Substitutions in a minibinder directed at a CbrC family protein

The target was a CbrC family protein from Eubacteriales.

Target sequence: MPFPVFKYHPDPFKTKIFKRRDAAVVCPCCEKETFVTYEGPFYSVEEVENLCPGCIASGAAAKKFDGAFQDSESADEVSDPEKLEELTCRTPGYCGWQQEYWRAHCDDYCAFLGCVGWRELEEMGLTAEVSEDPGLDAWFKENLTGLSNGGSLQGYLFQCLHCGKHLLHIDCD

Starting binder sequence: MEKIIKRIRKLYREIYNYLRGKLSDKRARKLFERANELFDEFVEALDNGEATKRKLKRFLRKLIRIKHKIR

This is the structural model for those sequences.
């Protein structure tokens, strides 16, 4: 089966939220074998492991286990409730130091591009752009050069699907 | 409600057992302290009769995040 497209998480192997396996495992949602498994959080009362990408994209996993990949209270508000449904039920999540958060821009959720530090932002040419974000807390703006990928002050990079603007969410361990 | 409580206790035990042997690492110590604080709050909420289903789900979500961070 072809790998599904995730609008809000477009490069999920780069972010390592999926694992490619040498031997197949059984997806608990569709009960079929998969060589690719979801490694991120899934918020459900029942313990669920080894979800395949198709069961995430279709919303079947969220429905079967009454679960979610994001907390709806930890995302920006957008006007179309179907976008929140896609984000929480049909989009693979990411794992932060604290409660993950999902940035929006242009009345839509942004695409999560991965974890970044200051060095990665410099290499991408994004330091000025992310420093101008009015939604970023003043303390974080004053301390942006302290961002370290995998370190104590962690950046999470987002990009607006409509205008291309880059935004950060930031947390610390 | 008993199912959520049972899952929280099991998940905390798994986190505790994994991290207690790794406390020479600063990051592991921070996660260990965070998990212990969460579990103490959970126990206090149970003891005070303040453990609503919504509150239990929040404890569970926080522990799930810690588990994914220690892998």
């Amino acid at each position: 089966m072809p790998f599904p497209v995730f609008k809000y998480h477009p490069d999920p192997f780069k972010t390592k939220i999926f694992k490619r396996r040498d031997a197949a495992v059984v997806c608990p949602c569709c009960e079929k074998e998969t060589f690719v498994t979801y490694e991120g959080p899934f918020y459900s009362v029942e313990e669920v492991e080894n979800l395949c990408p198709g069961c995430i994209a279709s919303g079947a996993a969220a429905k079967k286990f009454d679960g979610a990949f994001q907390d709806s209270e930890s995302a920006d508000e957008v006007s179309d409730p179907e976008k929140l449904e896609e984000l929480t039920c049909r989009t693979p999540g990411y794992c932060g130091w604290q409660q993950e958060y999902w940035r929006a821009h242009c009345d839509d959720y942004c695409a999560f591009l991965g974890c970044v530090g200051w060095r990665e932002l410099e290499e991408m040419g994004l330091t000025a752009e992310v420093s101008e974000d009015p939604g970023l807390d003043a303390w974080f703006k004053e301390n942006l050069t302290g961002l370290s990928n995998g370190g104590s002050l962690q950046g999470y990079l987002f990009q607006c699907l409509h205008c291309g603007k880059h935004l950060l969410h930031i947390d610390c361990d | 409600m008993e199912k959520i409580i049972k899952r929280i206790r099991k998940l905390y035990r798994e986190i505790y057992n994994y991290l207690r042997g790794k406390l020479s690492d600063k990051r592991a110590r921070k996660l260990f302290e965070r998990a212990n604080e969460l579990f103490d709050e959970f126990v206090e909420a149970l003891d005070n009769g303040e453990a609503t289903k919504r509150k239990l789900k929040r404890f569970l979500r926080k522990l799930i995040r810690i588990k994914h961070k220690i892998r």

All structures and changes in binding reported here were predicted, and none was measured.

In step 1, the R7D+R58H+K69R mutant was predicted to bind far less avidly than the starting design, and no reliable complex emerged. Binder Arg7, in helix 1, had hydrogen-bonded to the backbone of target Ser44, Val45 and Glu46. In helix 3, Lys69 had rested against target Cys95 and Trp97, while Arg58 had no lasting contact. An aspartate at position 7 would forfeit those bonds and face an acidic loop, a plausible cause that was not tested alone.

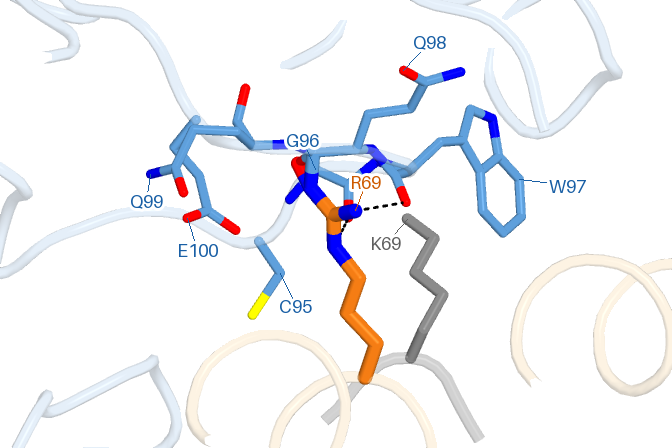
K69R beside target Cys95, Gly96 and Trp97, with the old side chain gray, the new one orange and target residues blue. Only one of the repeated predictions is pictured each time, with dashes for its possible hydrogen bonds; the text counts only contacts that most of the models share.

Step 2 scored R65H+H68R against the target and gave a predicted loss in affinity. Binder Arg65 had lain against and hydrogen-bonded to target Tyr43 and Gln99, and formed a salt bridge with Glu100. The shorter histidine bonded to target Gln98 and Glu100 but left Tyr43 and Gln99. Binder Arg68 kept the contacts of His68 along target Glu39, Gly40 and Pro41, making position 65 the likelier source of the loss.

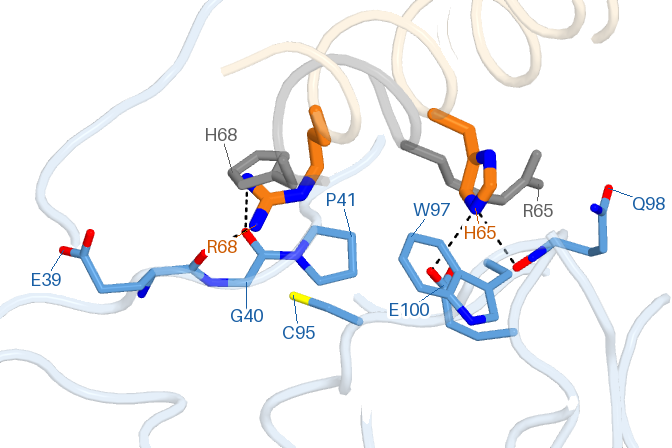
R65H+H68R beside target Glu39, Gly40, Pro41, Gln98 and Glu100.

In step 3, K26R+R61Y raised predicted affinity, and the variant became the running best. Binder Lys26, in helix 2, had lacked a stable partner, whereas arginine hydrogen-bonded to target Ser152 and formed a salt bridge with Asp173. Binder Tyr61 retained the packing against target Tyr43 and extended it to Ser44. Either the broader bonding reach of the guanidinium group or the pairing of aromatic rings could have helped.

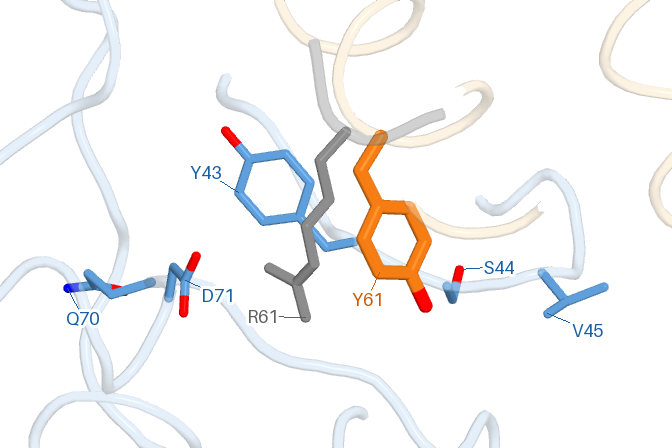
R61Y beside target Tyr43, Ser44 and Asp71.

Modelled binding of the step 4 variant, I4L+K57Q, was impaired. Binder Leu4 still met target Val45, but Gln57 lost the contact that lysine had made there, and binder Leu60 also came away. Poorer coverage of this hydrophobic target residue may account for the result.

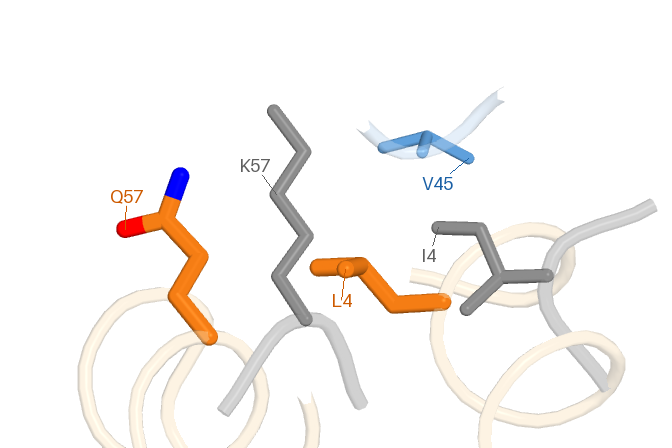
I4L+K57Q beside target Val45.

The R34E+Y61F+K69L mutant of step 5 was expected to bind about as well as the running best, and was not retained. Binder position 34 lost its hydrogen bond to the backbone of target Trp97. Binder Phe61 packed against target Tyr43 and Ser44 as tyrosine had, suggesting that the ring mattered more than the hydroxyl. Binder Leu69 gave up hydrogen bonds to the backbone of target Gly96 and Trp97 but lay against Cys95 and Trp97, which may have compensated.

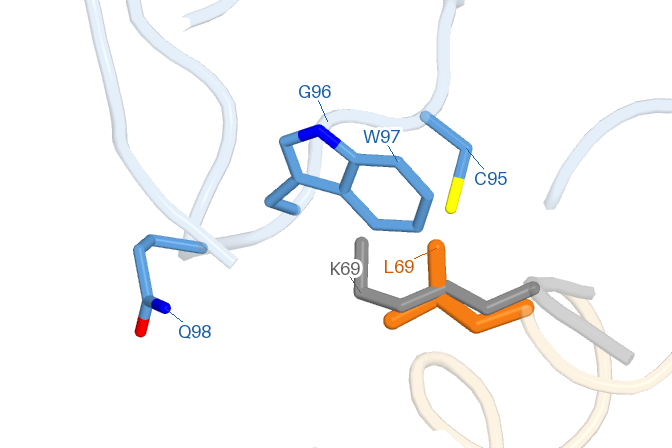
K69L beside target Cys95, Gly96 and Trp97.

Variant I64V+K67R+R71N, assessed in step 6, showed a computed loss in affinity. Binder Val64 stayed against target Tyr43. However, the salt bridges from binder Lys67 to target Glu49 and from binder Arg71 to target Glu39 disappeared, and neither replacement found a steady partner. Releasing the binder's C-terminal end from these acidic residues was a possible cause.

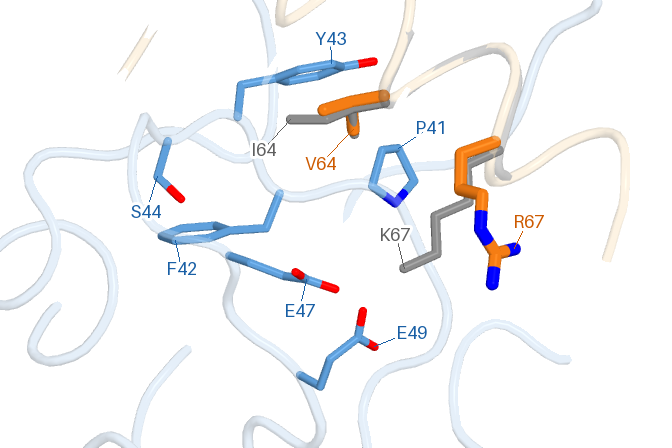
I64V+K67R beside target Tyr43, Glu47 and Glu49.

The effect of K30H+R65F in step 7 was to raise predicted affinity, and both substitutions were carried forward. Binder Phe65 settled against target Trp97, Gln98 and Gln99, where a flat ring probably suited the indole and amide surfaces. Nearby, binder Arg58 gained a salt bridge with target Glu73, and binder Tyr61 shifted from target Ser44 to Asp71. Binder His30 only grazed target Asp173, losing the lysine's salt bridge and hydrogen bond. The contacts therefore pointed toward Phe65, although its contribution was not isolated.

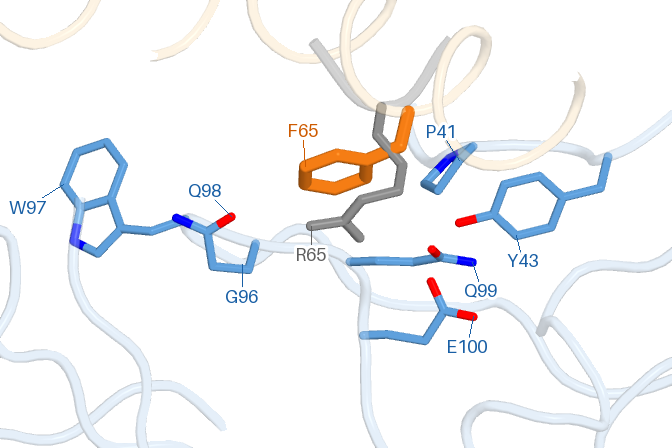
R65F beside target Tyr43, Trp97, Gln98 and Gln99.

In step 8, predicted binding of the I4L+F65W variant was impaired. Binder Trp65 kept the phenylalanine's partners, reached target Cys95 and hydrogen-bonded to the backbone of target Gln98. Binder Leu4 remained on target Val45, but binder Arg7 lost its bonds to the backbone of target Ser44 and Glu46. Either the bulkier ring or the differently branched leucine may have shifted helix 1. I4L had now appeared in two poorer variants, though never alone.

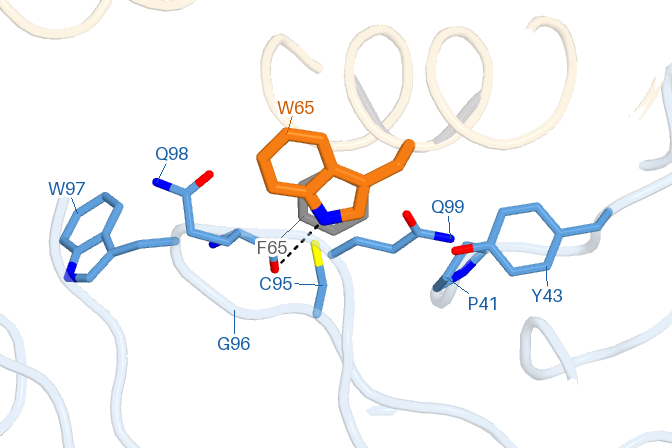
F65W beside target Cys95, Trp97, Gln98 and Gln99.

The step 9 mutant, K3R+R27K+K69M, was predicted to bind far less avidly than the running best. Binder Arg3 made fuller contact with target Val45. Binder Lys27 stayed on target Trp97 but exchanged the arginine's salt bridge with Asp173 for a bond to the backbone of target Gly150. Binder Met69 packed along target Cys95 to Trp97 but could not donate the lysine's hydrogen bond to Gly96. Binder Phe65 also left target Trp97, and binder His68 lost its bond to target Glu39, so the damage may have been spread across helices 2 and 3.

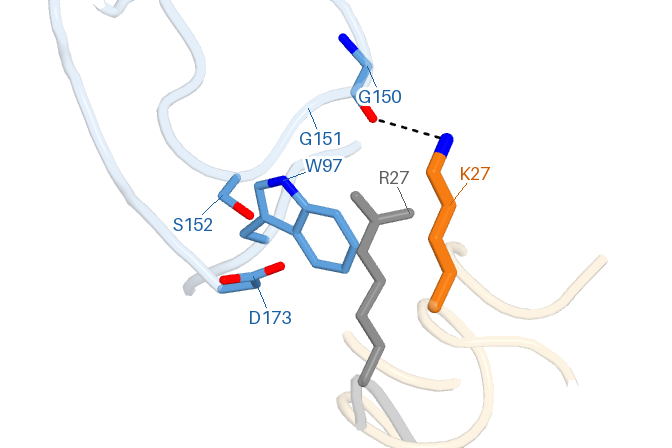
R27K beside target Trp97, Gly150 and Asp173.

Scored in step 10, A28M+I64V gave essentially no change in predicted affinity and was not kept. Binder position 28 made no persistent target contact with either side chain, and Val64 met target Tyr43 as isoleucine had. Binder Arg7 traded some backbone bonds for a salt bridge with target Glu47. The apparent tolerance of valine made it a less likely explanation for step 6.

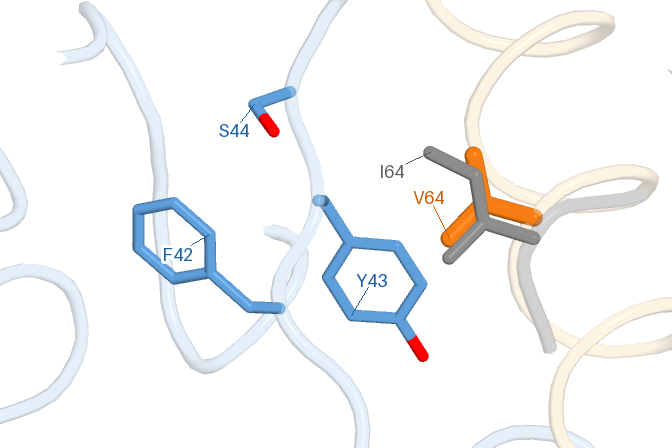
I64V beside target Phe42, Tyr43 and Ser44.

In step 11, R58M+L60N sharply lowered predicted affinity, and the binder docked differently. Binder Met58 lost the salt bridge with target Glu73 and lay instead against Tyr43, Asp71 and Gln99 of the target. Binder Asn60 replaced leucine's hydrophobic contact with target Val45 by hydrogen bonds to the backbone of Ser44 and Val45. The original charge pair and nonpolar packing may together have helped hold helix 3 in its more favorable position.

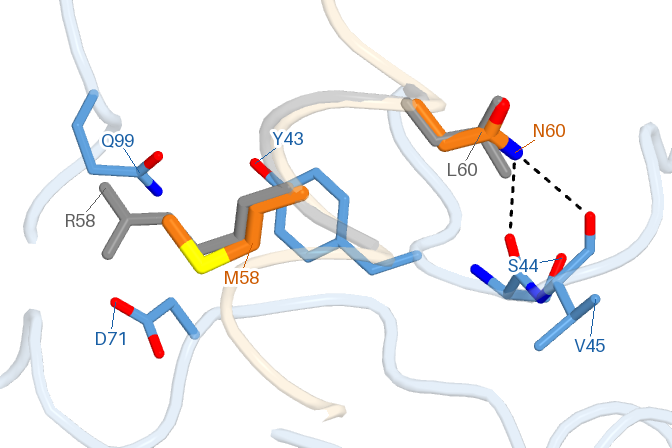
R58M+L60N beside target Tyr43, Ser44, Val45, Asp71 and Gln99, with the old binder laid onto the new pose.

For R26K+R71Y, in step 12, computed binding was severely impaired. Returning binder position 26 to lysine removed the links to target Ser152 and Asp173 gained in step 3. Binder Tyr71 made no stable contact, whereas arginine had paired with target Glu39 and Glu49. Both losses could have contributed, and the contacts suggested that positive charge alone did not suffice at position 26.

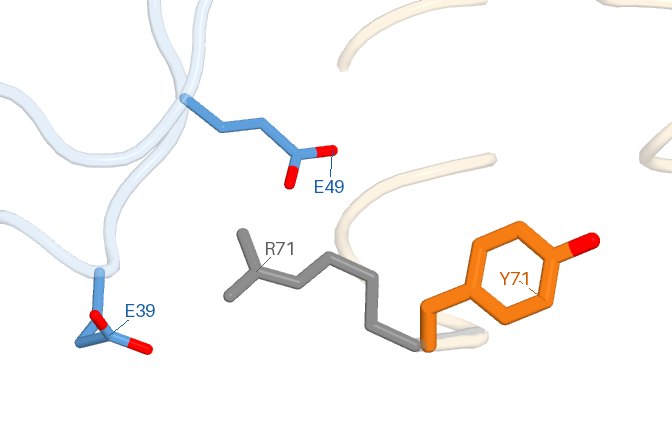
R71Y beside target Glu39 and Glu49.

The K3R+R13D+K67R mutant of step 13 was expected to bind more avidly than the running best, and replaced it. Binder Arg3 packed against target Val45, and binder Arg67 formed a salt bridge with target Glu47, partners that the lysines had only brushed. Binder Lys10 lost its own bridge to that glutamate, and position 13 had no steady target contact before or after. K3R and K67R had each appeared in a poorer variant, so any benefit from them was either masked there or dependent on the surrounding sequence.

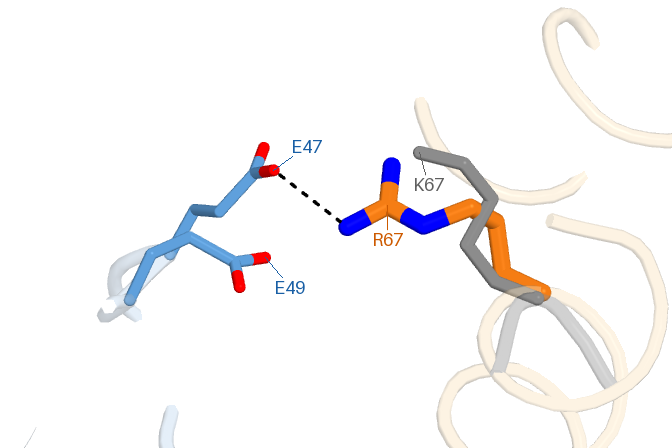
K67R beside target Glu47 and Glu49.

Variant S24G+E44R, evaluated in step 14, showed no appreciable change in predicted affinity and was not adopted. Binder position 24, in a loop, and position 44, in helix 2, had no sustained contact with the target in either form, consistent with the neutral result.

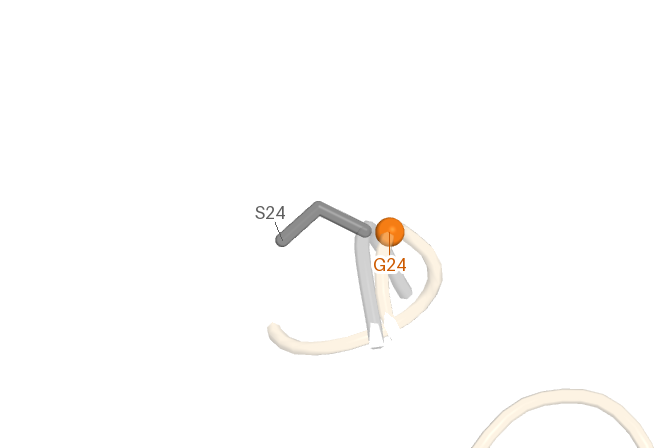
S24G, with no target residue near enough to be drawn.

In step 15, R34E+R54K+K69M lowered modelled affinity. Binder Glu34 lost the hydrogen bond that arginine had by then formed with target Gln98, and binder Lys54 scarcely reached target Glu73, with which arginine had made a salt bridge. Binder Met69 stayed on target Trp97 but again lacked the bond to Gly96, while binder Phe65 lost contact with target Cys95. This variant alone could not distinguish among these losses.

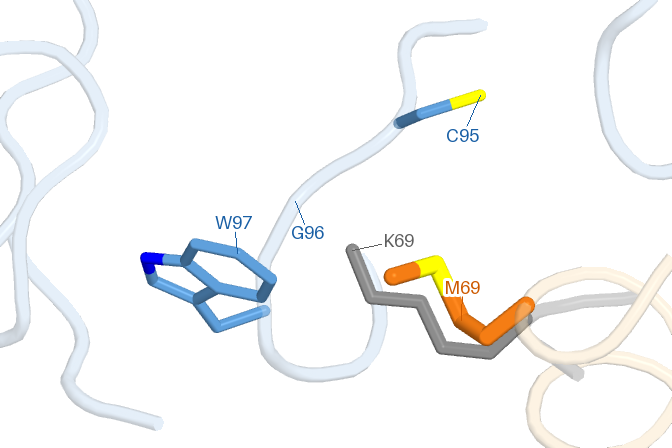
K69M beside target Cys95, Gly96 and Trp97.

Predicted binding of the step 16 variant, K62M+K69M, was greatly impaired. Binder position 62 only skimmed target Gln99 with either residue, whereas Met69 once more gave up the bond to target Gly96. Binder Arg34, Arg58 and Phe65 also lost contacts with target Gln98, Glu73 and Cys95, respectively. Every variant containing K69M had fared worse, which implicated methionine. The missing hydrogen bond could not fully explain this, because the leucine variant of step 5 had also lacked it without a net penalty.

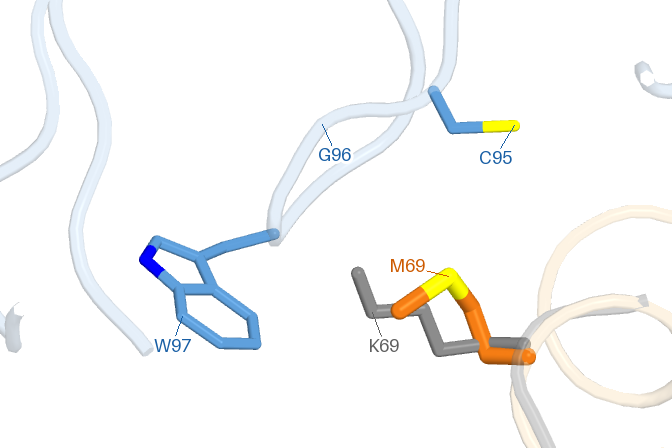
K69M with target Cys95, Gly96 and Trp97 alongside.

In step 17, the R34N+R54K+R71Q mutant was predicted to bind much as the running best did, and was not retained. Binder Asn34 and Lys54 kept only marginal contact with target Gln98 and Glu73, respectively, and binder Gln71 lost the salt bridge with target Glu49. These arginines thus appeared dispensable in this background. By inference, K69M became the likelier cause of the loss in step 15, and R26K of that in step 12.

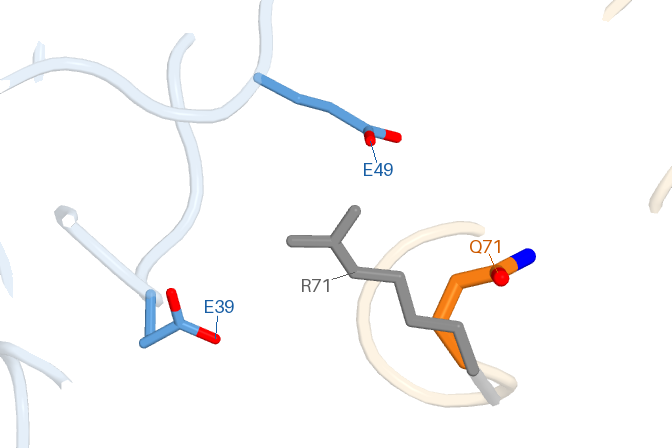
R71Q beside target Glu39 and Glu49.

The best design overall was that of step 13, which differed from the start by K3R+R13D+K26R+K30H+R61Y+R65F+K67R. It was predicted to bind far better than the starting design, and its interface was modelled with confidence.

Final binder sequence: MERIIKRIRKLYDEIYNYLRGKLSDRRARHLFERANELFDEFVEALDNGEATKRKLKRFLYKLIFIRHKIR

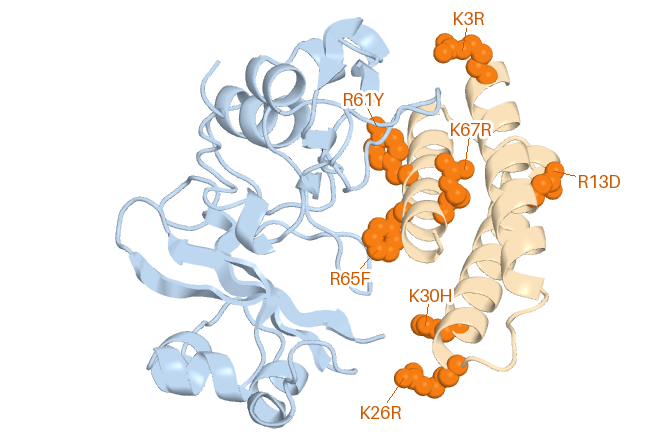
The final complex, with the target pale blue, the binder pale orange and the side chains that differ from the start as orange spheres.

Taken together, the predictions favored a binder that laid aromatic and aliphatic side chains from helix 3 across the target's loops. They favored an aromatic ring at binder position 61 against target Tyr43, and phenylalanine at 65 against target Cys95, Trp97, Gln98 and Gln99. Leucine at binder position 60 covered target Val45, and either isoleucine or valine at 64 met target Tyr43. Binder His68 lay along target Glu39 to Pro41, while binder Lys69 combined packing on target Trp97 with a bond to the Gly96 backbone.

Around this center, the predictions favored arginines: at binder positions 3 and 7 for the target loop around Val45, at 26 and 27 for target Asp173, at 58 for target Asp71 and Glu73, and at 67 for target Glu47. Binder positions 34, 54 and 71 accepted some polar replacements, and positions 24, 28 and 44 tolerated the changes tried. The predictions disfavored variants with aspartate at binder position 7, lysine at 26 or 27, methionine at 69, leucine at 4, histidine or tryptophan at 65, or methionine at 58 together with asparagine at 60. Because every step combined substitutions, each of these single-position preferences remained an inference.